# Designing a minibinder against a RES domain-containing protein

The target is a RES domain-containing protein from Bacteroidota.

Target sequence: MTGYRICNSNYEDDISGYGAKRYGGRWNSPGLPMLYLGQHVSLCALELLVHLRQNDKSTPFSLLYIHIPDKVPTLSLHVTKLKKNWDQDIAYCQYMGDEFIKEKNALLLQVPSVLVPEEFNFLLNPLHPDMKKVKIIKKTRFQFDKRLFSFS

Starting binder sequence: SSFREAALKILSKYLGGTISREILKEIVEEIVKQIEKKNRKLSDEELAEIFRKVLSNYLIELFGSDYMDDSFYDLNDKIVDELLEEARKQ

All structures and outcomes described here come from computation, and none reflects a measured affinity.

1. The binder replacements S71→D + Y73→F have a negative predicted effect. Both lie in helix 4. Neither this mutant nor the starting design settles into a reliable position on the target, so contacts cannot explain the difference. The parent sequence, meaning the best design so far, remains the starting one.

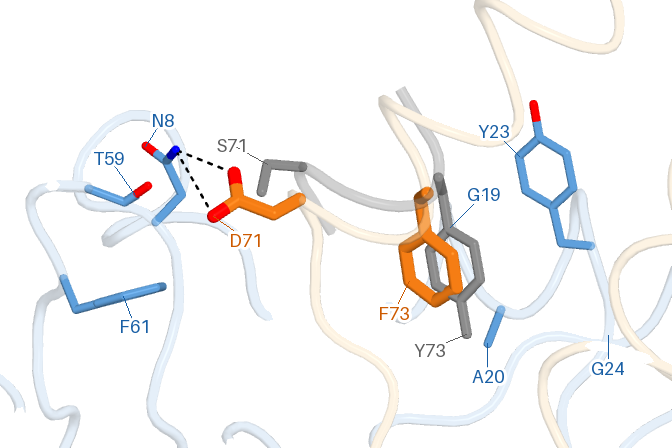
S71→D + Y73→F near target N8, G19, Y23 and T59, with old side chains in gray, new ones in orange and target residues in blue. Each close-up shows one of several predicted models, with close polar atoms joined by dashes; a bond that most other predictions lack is treated as absent in the text.

2. V80→E, also in helix 4, is predicted to be neutral. A small hydrophobic side chain becomes an acid, but the binder's placement stays uncertain, so little is learned about the position. The replacement is dropped.

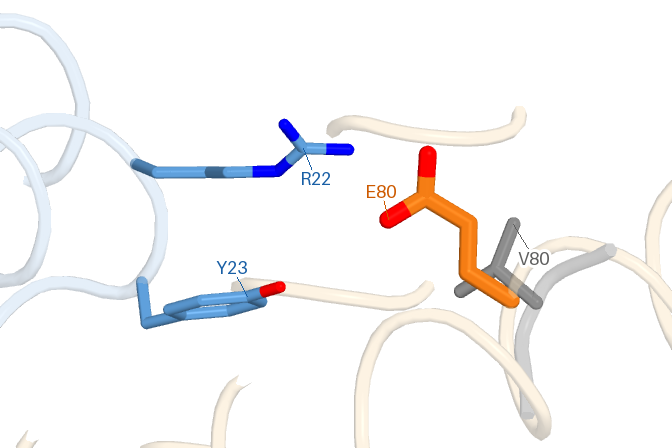
V80→E with target R22 and Y23.

3. With E61→Q in helix 3, computed binding goes up sharply. The binder now has a well-defined pose, in which its Q61 rests against target I90. Glutamine keeps the shape of glutamate without the charge, and the target carries two acids nearby, D87 and D89, so relief of repulsion is a plausible cause. This mutant becomes the parent sequence.

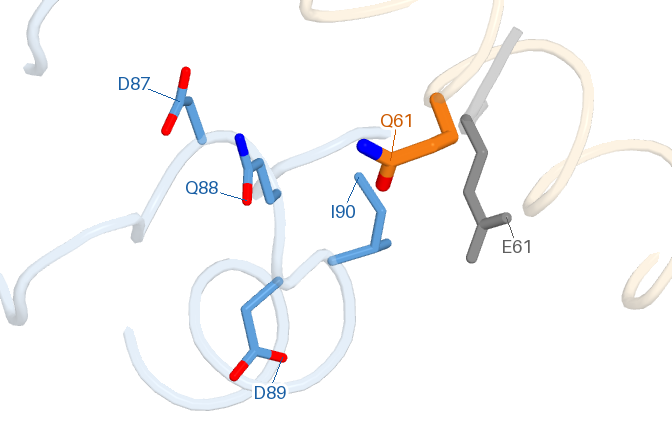
E61→Q with target D87, Q88, D89 and I90.

4. S65→Y + Y73→Q + D77→Y is predicted to be strongly deleterious, and the pose is no longer reliable. In the parent sequence, loop residue S65 hydrogen-bonds to target E47. In helix 4, Y73 lies against target G19, A20 and Y23, while D77 forms a salt bridge with target R22 and hydrogen-bonds to Y23. Any of the three replacements could be responsible, and none is kept.

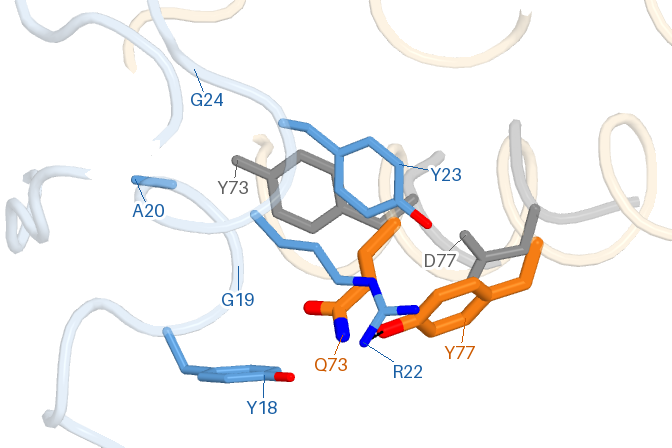
Y73→Q and D77→Y with target G19, A20, R22 and Y23.

5. The mutant F63→H + D70→E ranks lower and is set aside. In helix 3, histidine touches target V50 and H51 as phenylalanine did. In helix 4, glutamate preserves the salt bridge to target R5 and the packing on Y11. The losses appear elsewhere: binder D69 stops packing on target H51, and binder D74 loses its hydrogen bond to target Y11. Even conservative replacements may unsettle their neighbors.

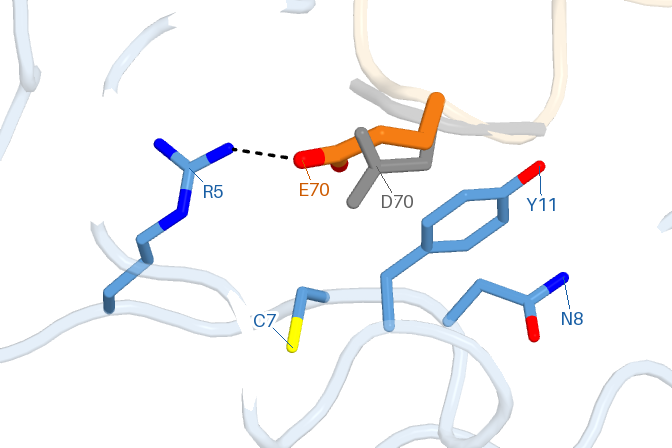
D70→E with target R5, C7, N8 and Y11.

6. The predicted effect of S65→I, in the loop between helices 3 and 4, is positive. Serine's hydrogen bonds to target E47 give way to packing against E47 and H51, and the backbone at 65 now bonds to target R26. Further hydrogen bonds link binder N57 to target Q94, binder Q61 to the backbone of target D87, and the backbone of binder Y67 to target E47. The branched side chain may seat the loop better while another group takes over the bonding to E47. I65 enters the parent sequence.

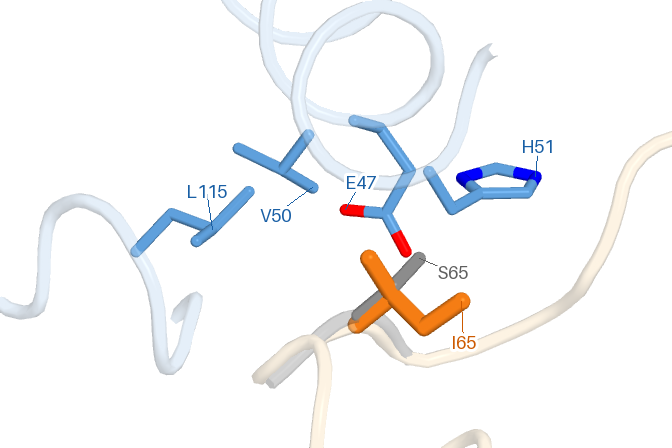
S65→I with target E47, V50, H51 and L115.

7. N76→D in helix 4 sends computed binding far down and leaves the placement uncertain. In the parent sequence, N76 lies against target Y23 and bonds to it through the backbone. Aspartate is nearly the same size, so the likely problem is a negative charge pressed against an aromatic ring, next to the binder's own D74 and D77. N76 stays.

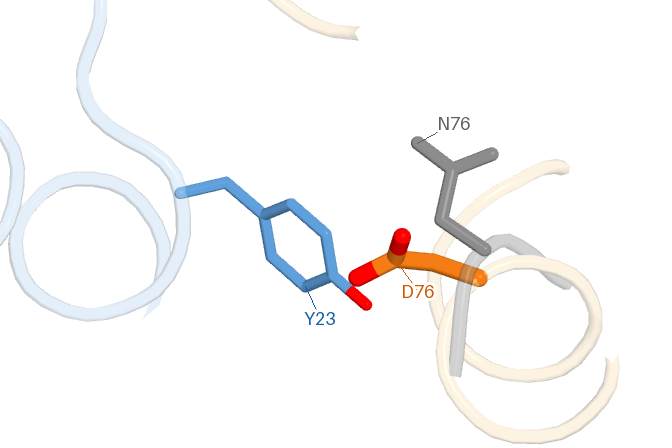
N76→D with target Y23, the mutant superimposed on the parent's pose.

8. K53→R in helix 3 leaves the ranking essentially unchanged. Lysine only grazes target P30, and arginine brushes S29, P30 and Q94 just as lightly. Exchanging one long, basic side chain for another at this peripheral site seems to matter little, and K53 is retained.

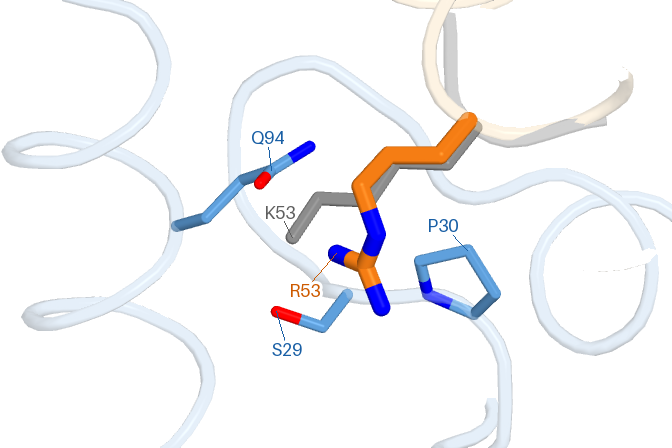
K53→R with target S29, P30 and Q94.

9. D77→R is predicted to be deleterious. Aspartate provides a salt bridge to target R22 as well as hydrogen bonds and packing with Y23, whereas arginine makes only glancing contact with Y23. Binder N76 also loses its backbone bond to Y23, and binder R52 ends up close to the like-charged target R22. A new hydrogen bond from binder D69 to target H51 evidently does not compensate. R22 appears to need an acidic partner, and D77 is kept.

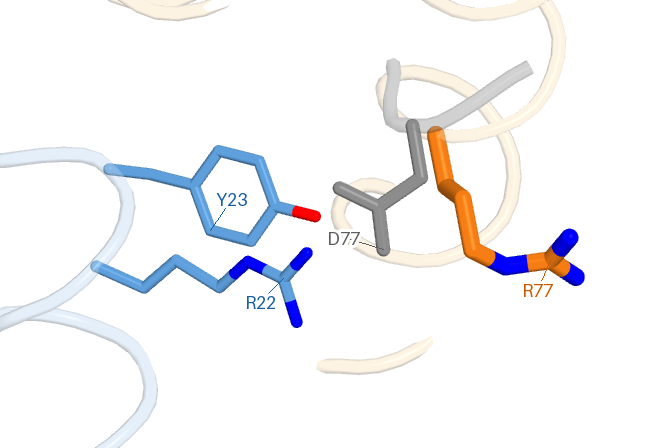
D77→R with target R22 and Y23.

10. The mutant F72→K, in helix 4, ranks far lower and has no dependable pose. In the parent sequence, the phenyl ring packs against target H51 and R53. Lysine removes that flat, nonpolar surface and would bring a positive charge close to the arginine, and either could account for the result. The parent sequence keeps F72.

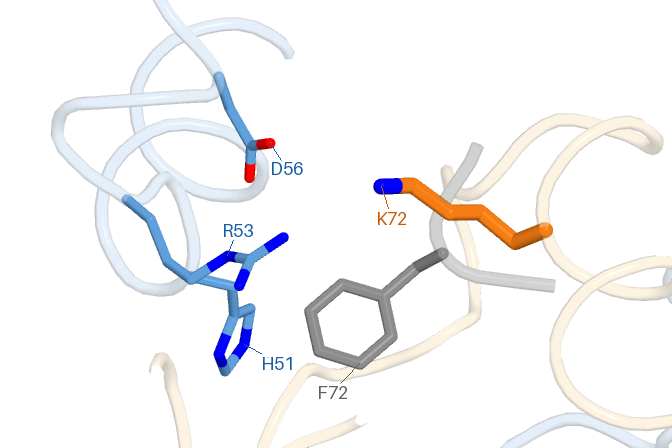
F72→K with target H51, R53 and D56.

11. For S56→N + I65→M, the predicted effect is strongly negative, and the docking becomes uncertain. S56, in helix 3, packs on target Y23 and hydrogen-bonds to its backbone, where a larger asparagine may not fit. Flexible methionine may also support the loop against target E47 and H51 less well than isoleucine. The two effects cannot be separated, and both replacements are discarded.

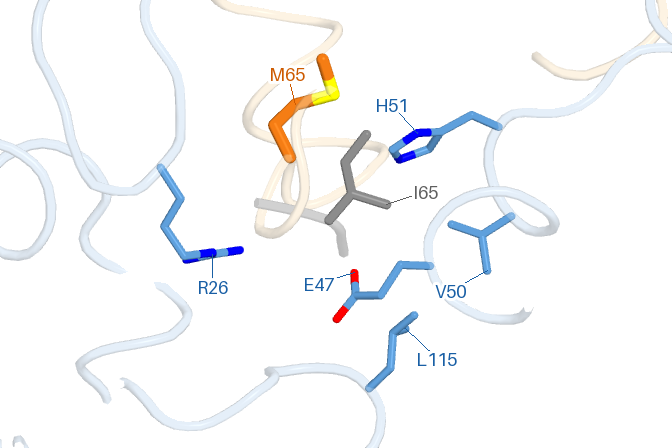
I65→M with target R26, E47, V50 and H51.

12. Computed binding goes down steeply with D70→G + L75→A, and no convincing pose remains. In the parent sequence, D70 rests on target Y11 and L75 on target R53. Both replacements strip contact surface from helix 4, and glycine may also destabilize the start of the helix. Neither is carried forward.

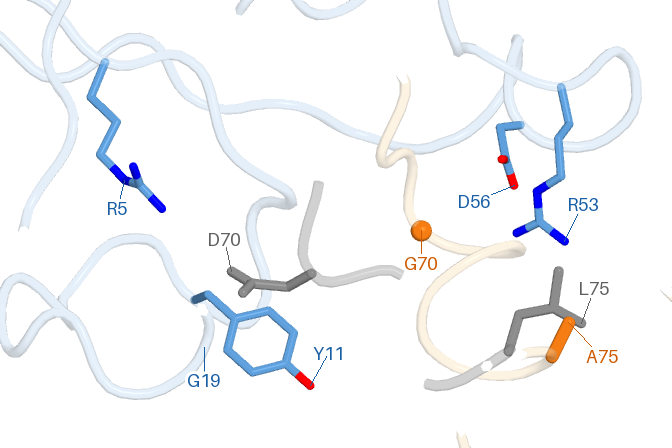
D70→G + L75→A with target R5, Y11, R53 and D56, the mutant overlaid on the parent's pose.

13. S71→N + N76→L is predicted to be beneficial. Serine 71 hardly reaches target N8, R53 and D56, but the longer asparagine hydrogen-bonds to target N8 and T59 and packs on D56. Leucine 76 preserves both the packing and the backbone bond with target Y23, consistent with this site accepting uncharged side chains. Binder D69 gains a hydrogen bond to target H51, while binder Q61 loses its packing on target Q88. Neither replacement is tested alone, and both join the parent sequence.

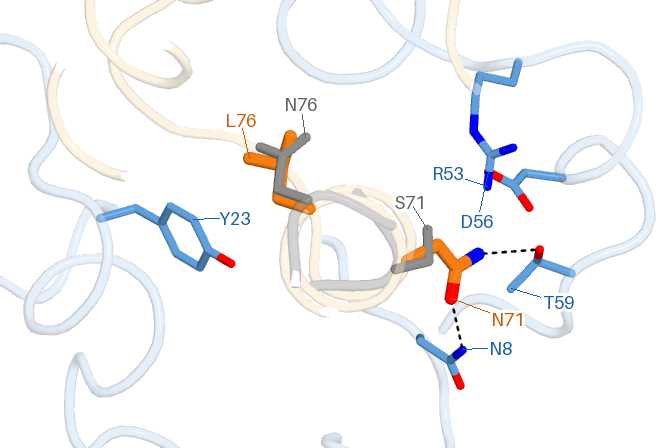
S71→N + N76→L with target N8, Y23, D56 and T59.

14. I60→F + M68→I + Y73→E ranks much lower, with no trustworthy placement. In the parent sequence, I60 of helix 3 fits against target G25 and R26, loop residue M68 touches target H51, and Y73 covers target G19 and Y23. A bulky ring at 60, branching at 68 or a charge at 73 could each disturb the fit. The parent sequence is unchanged.

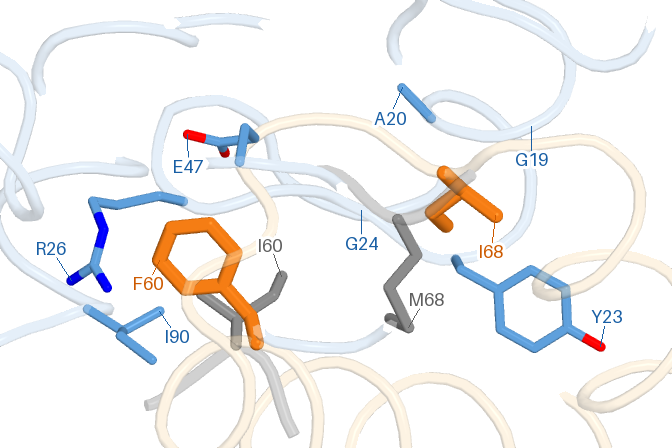
I60→F and M68→I with target Y23, R26, E47 and I90, the mutant superimposed on the parent's pose.

15. The loop replacements M68→L + D69→S raise computed binding. Leucine touches target H51 more lightly than methionine did. Serine gives up aspartate's packing on target L48 and its side-chain bond to H51, but keeps the backbone bond to H51 and packs against it. These local changes do not obviously explain the gain, which may come from a shift in seating: binder K53 now packs on target P30, binder Q61 returns to target Q88, and binder D70 bonds to the backbone of target N8. The pair is adopted.

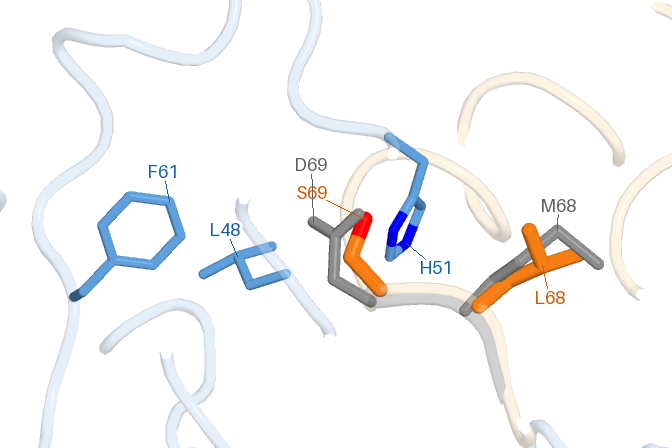
M68→L + D69→S with target L48, H51 and F61.

16. A6→K + S56→G + Y73→I has a positive predicted effect. Position 6, in helix 1, makes no lasting contact with the target in either form. Glycine 56 loses serine's hydrogen bonds to the backbone of target Y23 and G24 and only skims Y23. Isoleucine 73 packs on target G19 and Y23 as tyrosine did, and binder V80 now reaches Y23 too. Binder Q61 loses its contacts with target D87 and Q88, and binder D66 its packing on target W27. Smaller side chains at 56 and 73 may let the helices close around Y23, though no single replacement can be credited. All three are kept.

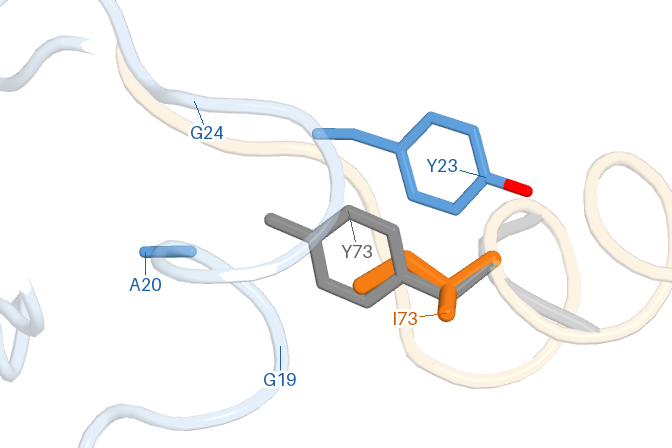
Y73→I with target G19, A20, Y23 and G24.

Mutant 16 is the best design overall. It ranks far above the starting design and has a confidently predicted interface. It carries A6→K + S56→G + E61→Q + S65→I + M68→L + D69→S + S71→N + Y73→I + N76→L.

Final binder sequence: SSFREKALKILSKYLGGTISREILKEIVEEIVKQIEKKNRKLSDEELAEIFRKVLGNYLIQLFGIDYLSDNFIDLLDKIVDELLEEARKQ

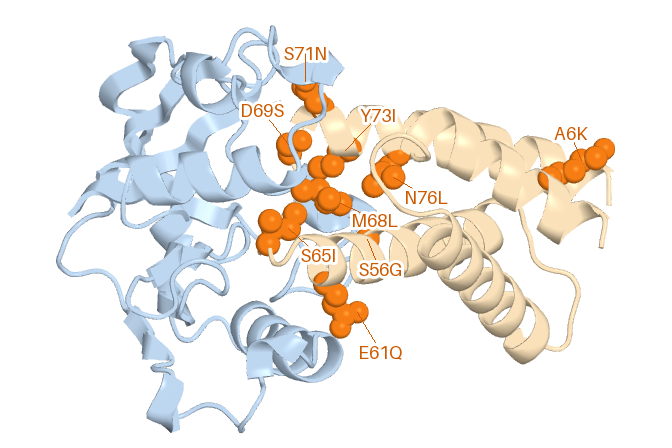
The final complex, with the target in pale blue, the binder in pale orange and side chains that differ from the start as orange spheres.

The predictions favor a binder that engages this target through helix 3, helix 4 and the loop between them. Around target Y23, they favor uncharged side chains at binder positions 73, 76 and 80, here isoleucine, leucine and valine, with aspartate at 77 to pair with target R22. Binder position 56 appears to suit a small residue, serine or glycine, although that evidence comes from combined replacements.

Along target E47, H51 and R53, the favored binder residues are largely hydrophobic: isoleucine at 65 and phenylalanine at 72, supported by F63 and L75. On helix 3, binder I60 packs against target G25, R26 and I90, and neutral glutamine at 61 is strongly preferred to glutamate. Polar contacts complete the modelled interface, joining binder N57 to target Q94, D66 to target R26, D70 and N71 to target N8, and D74 to target Y11.

The clearest things to avoid, each shown by a single replacement, are an acid at binder position 61 or 76, lysine at 72 and arginine at 77. Less certainly, the predictions also discourage glutamine or glutamate at 73, tyrosine or methionine at 65, larger side chains at 56 or 60, and trimming 70 and 75 together.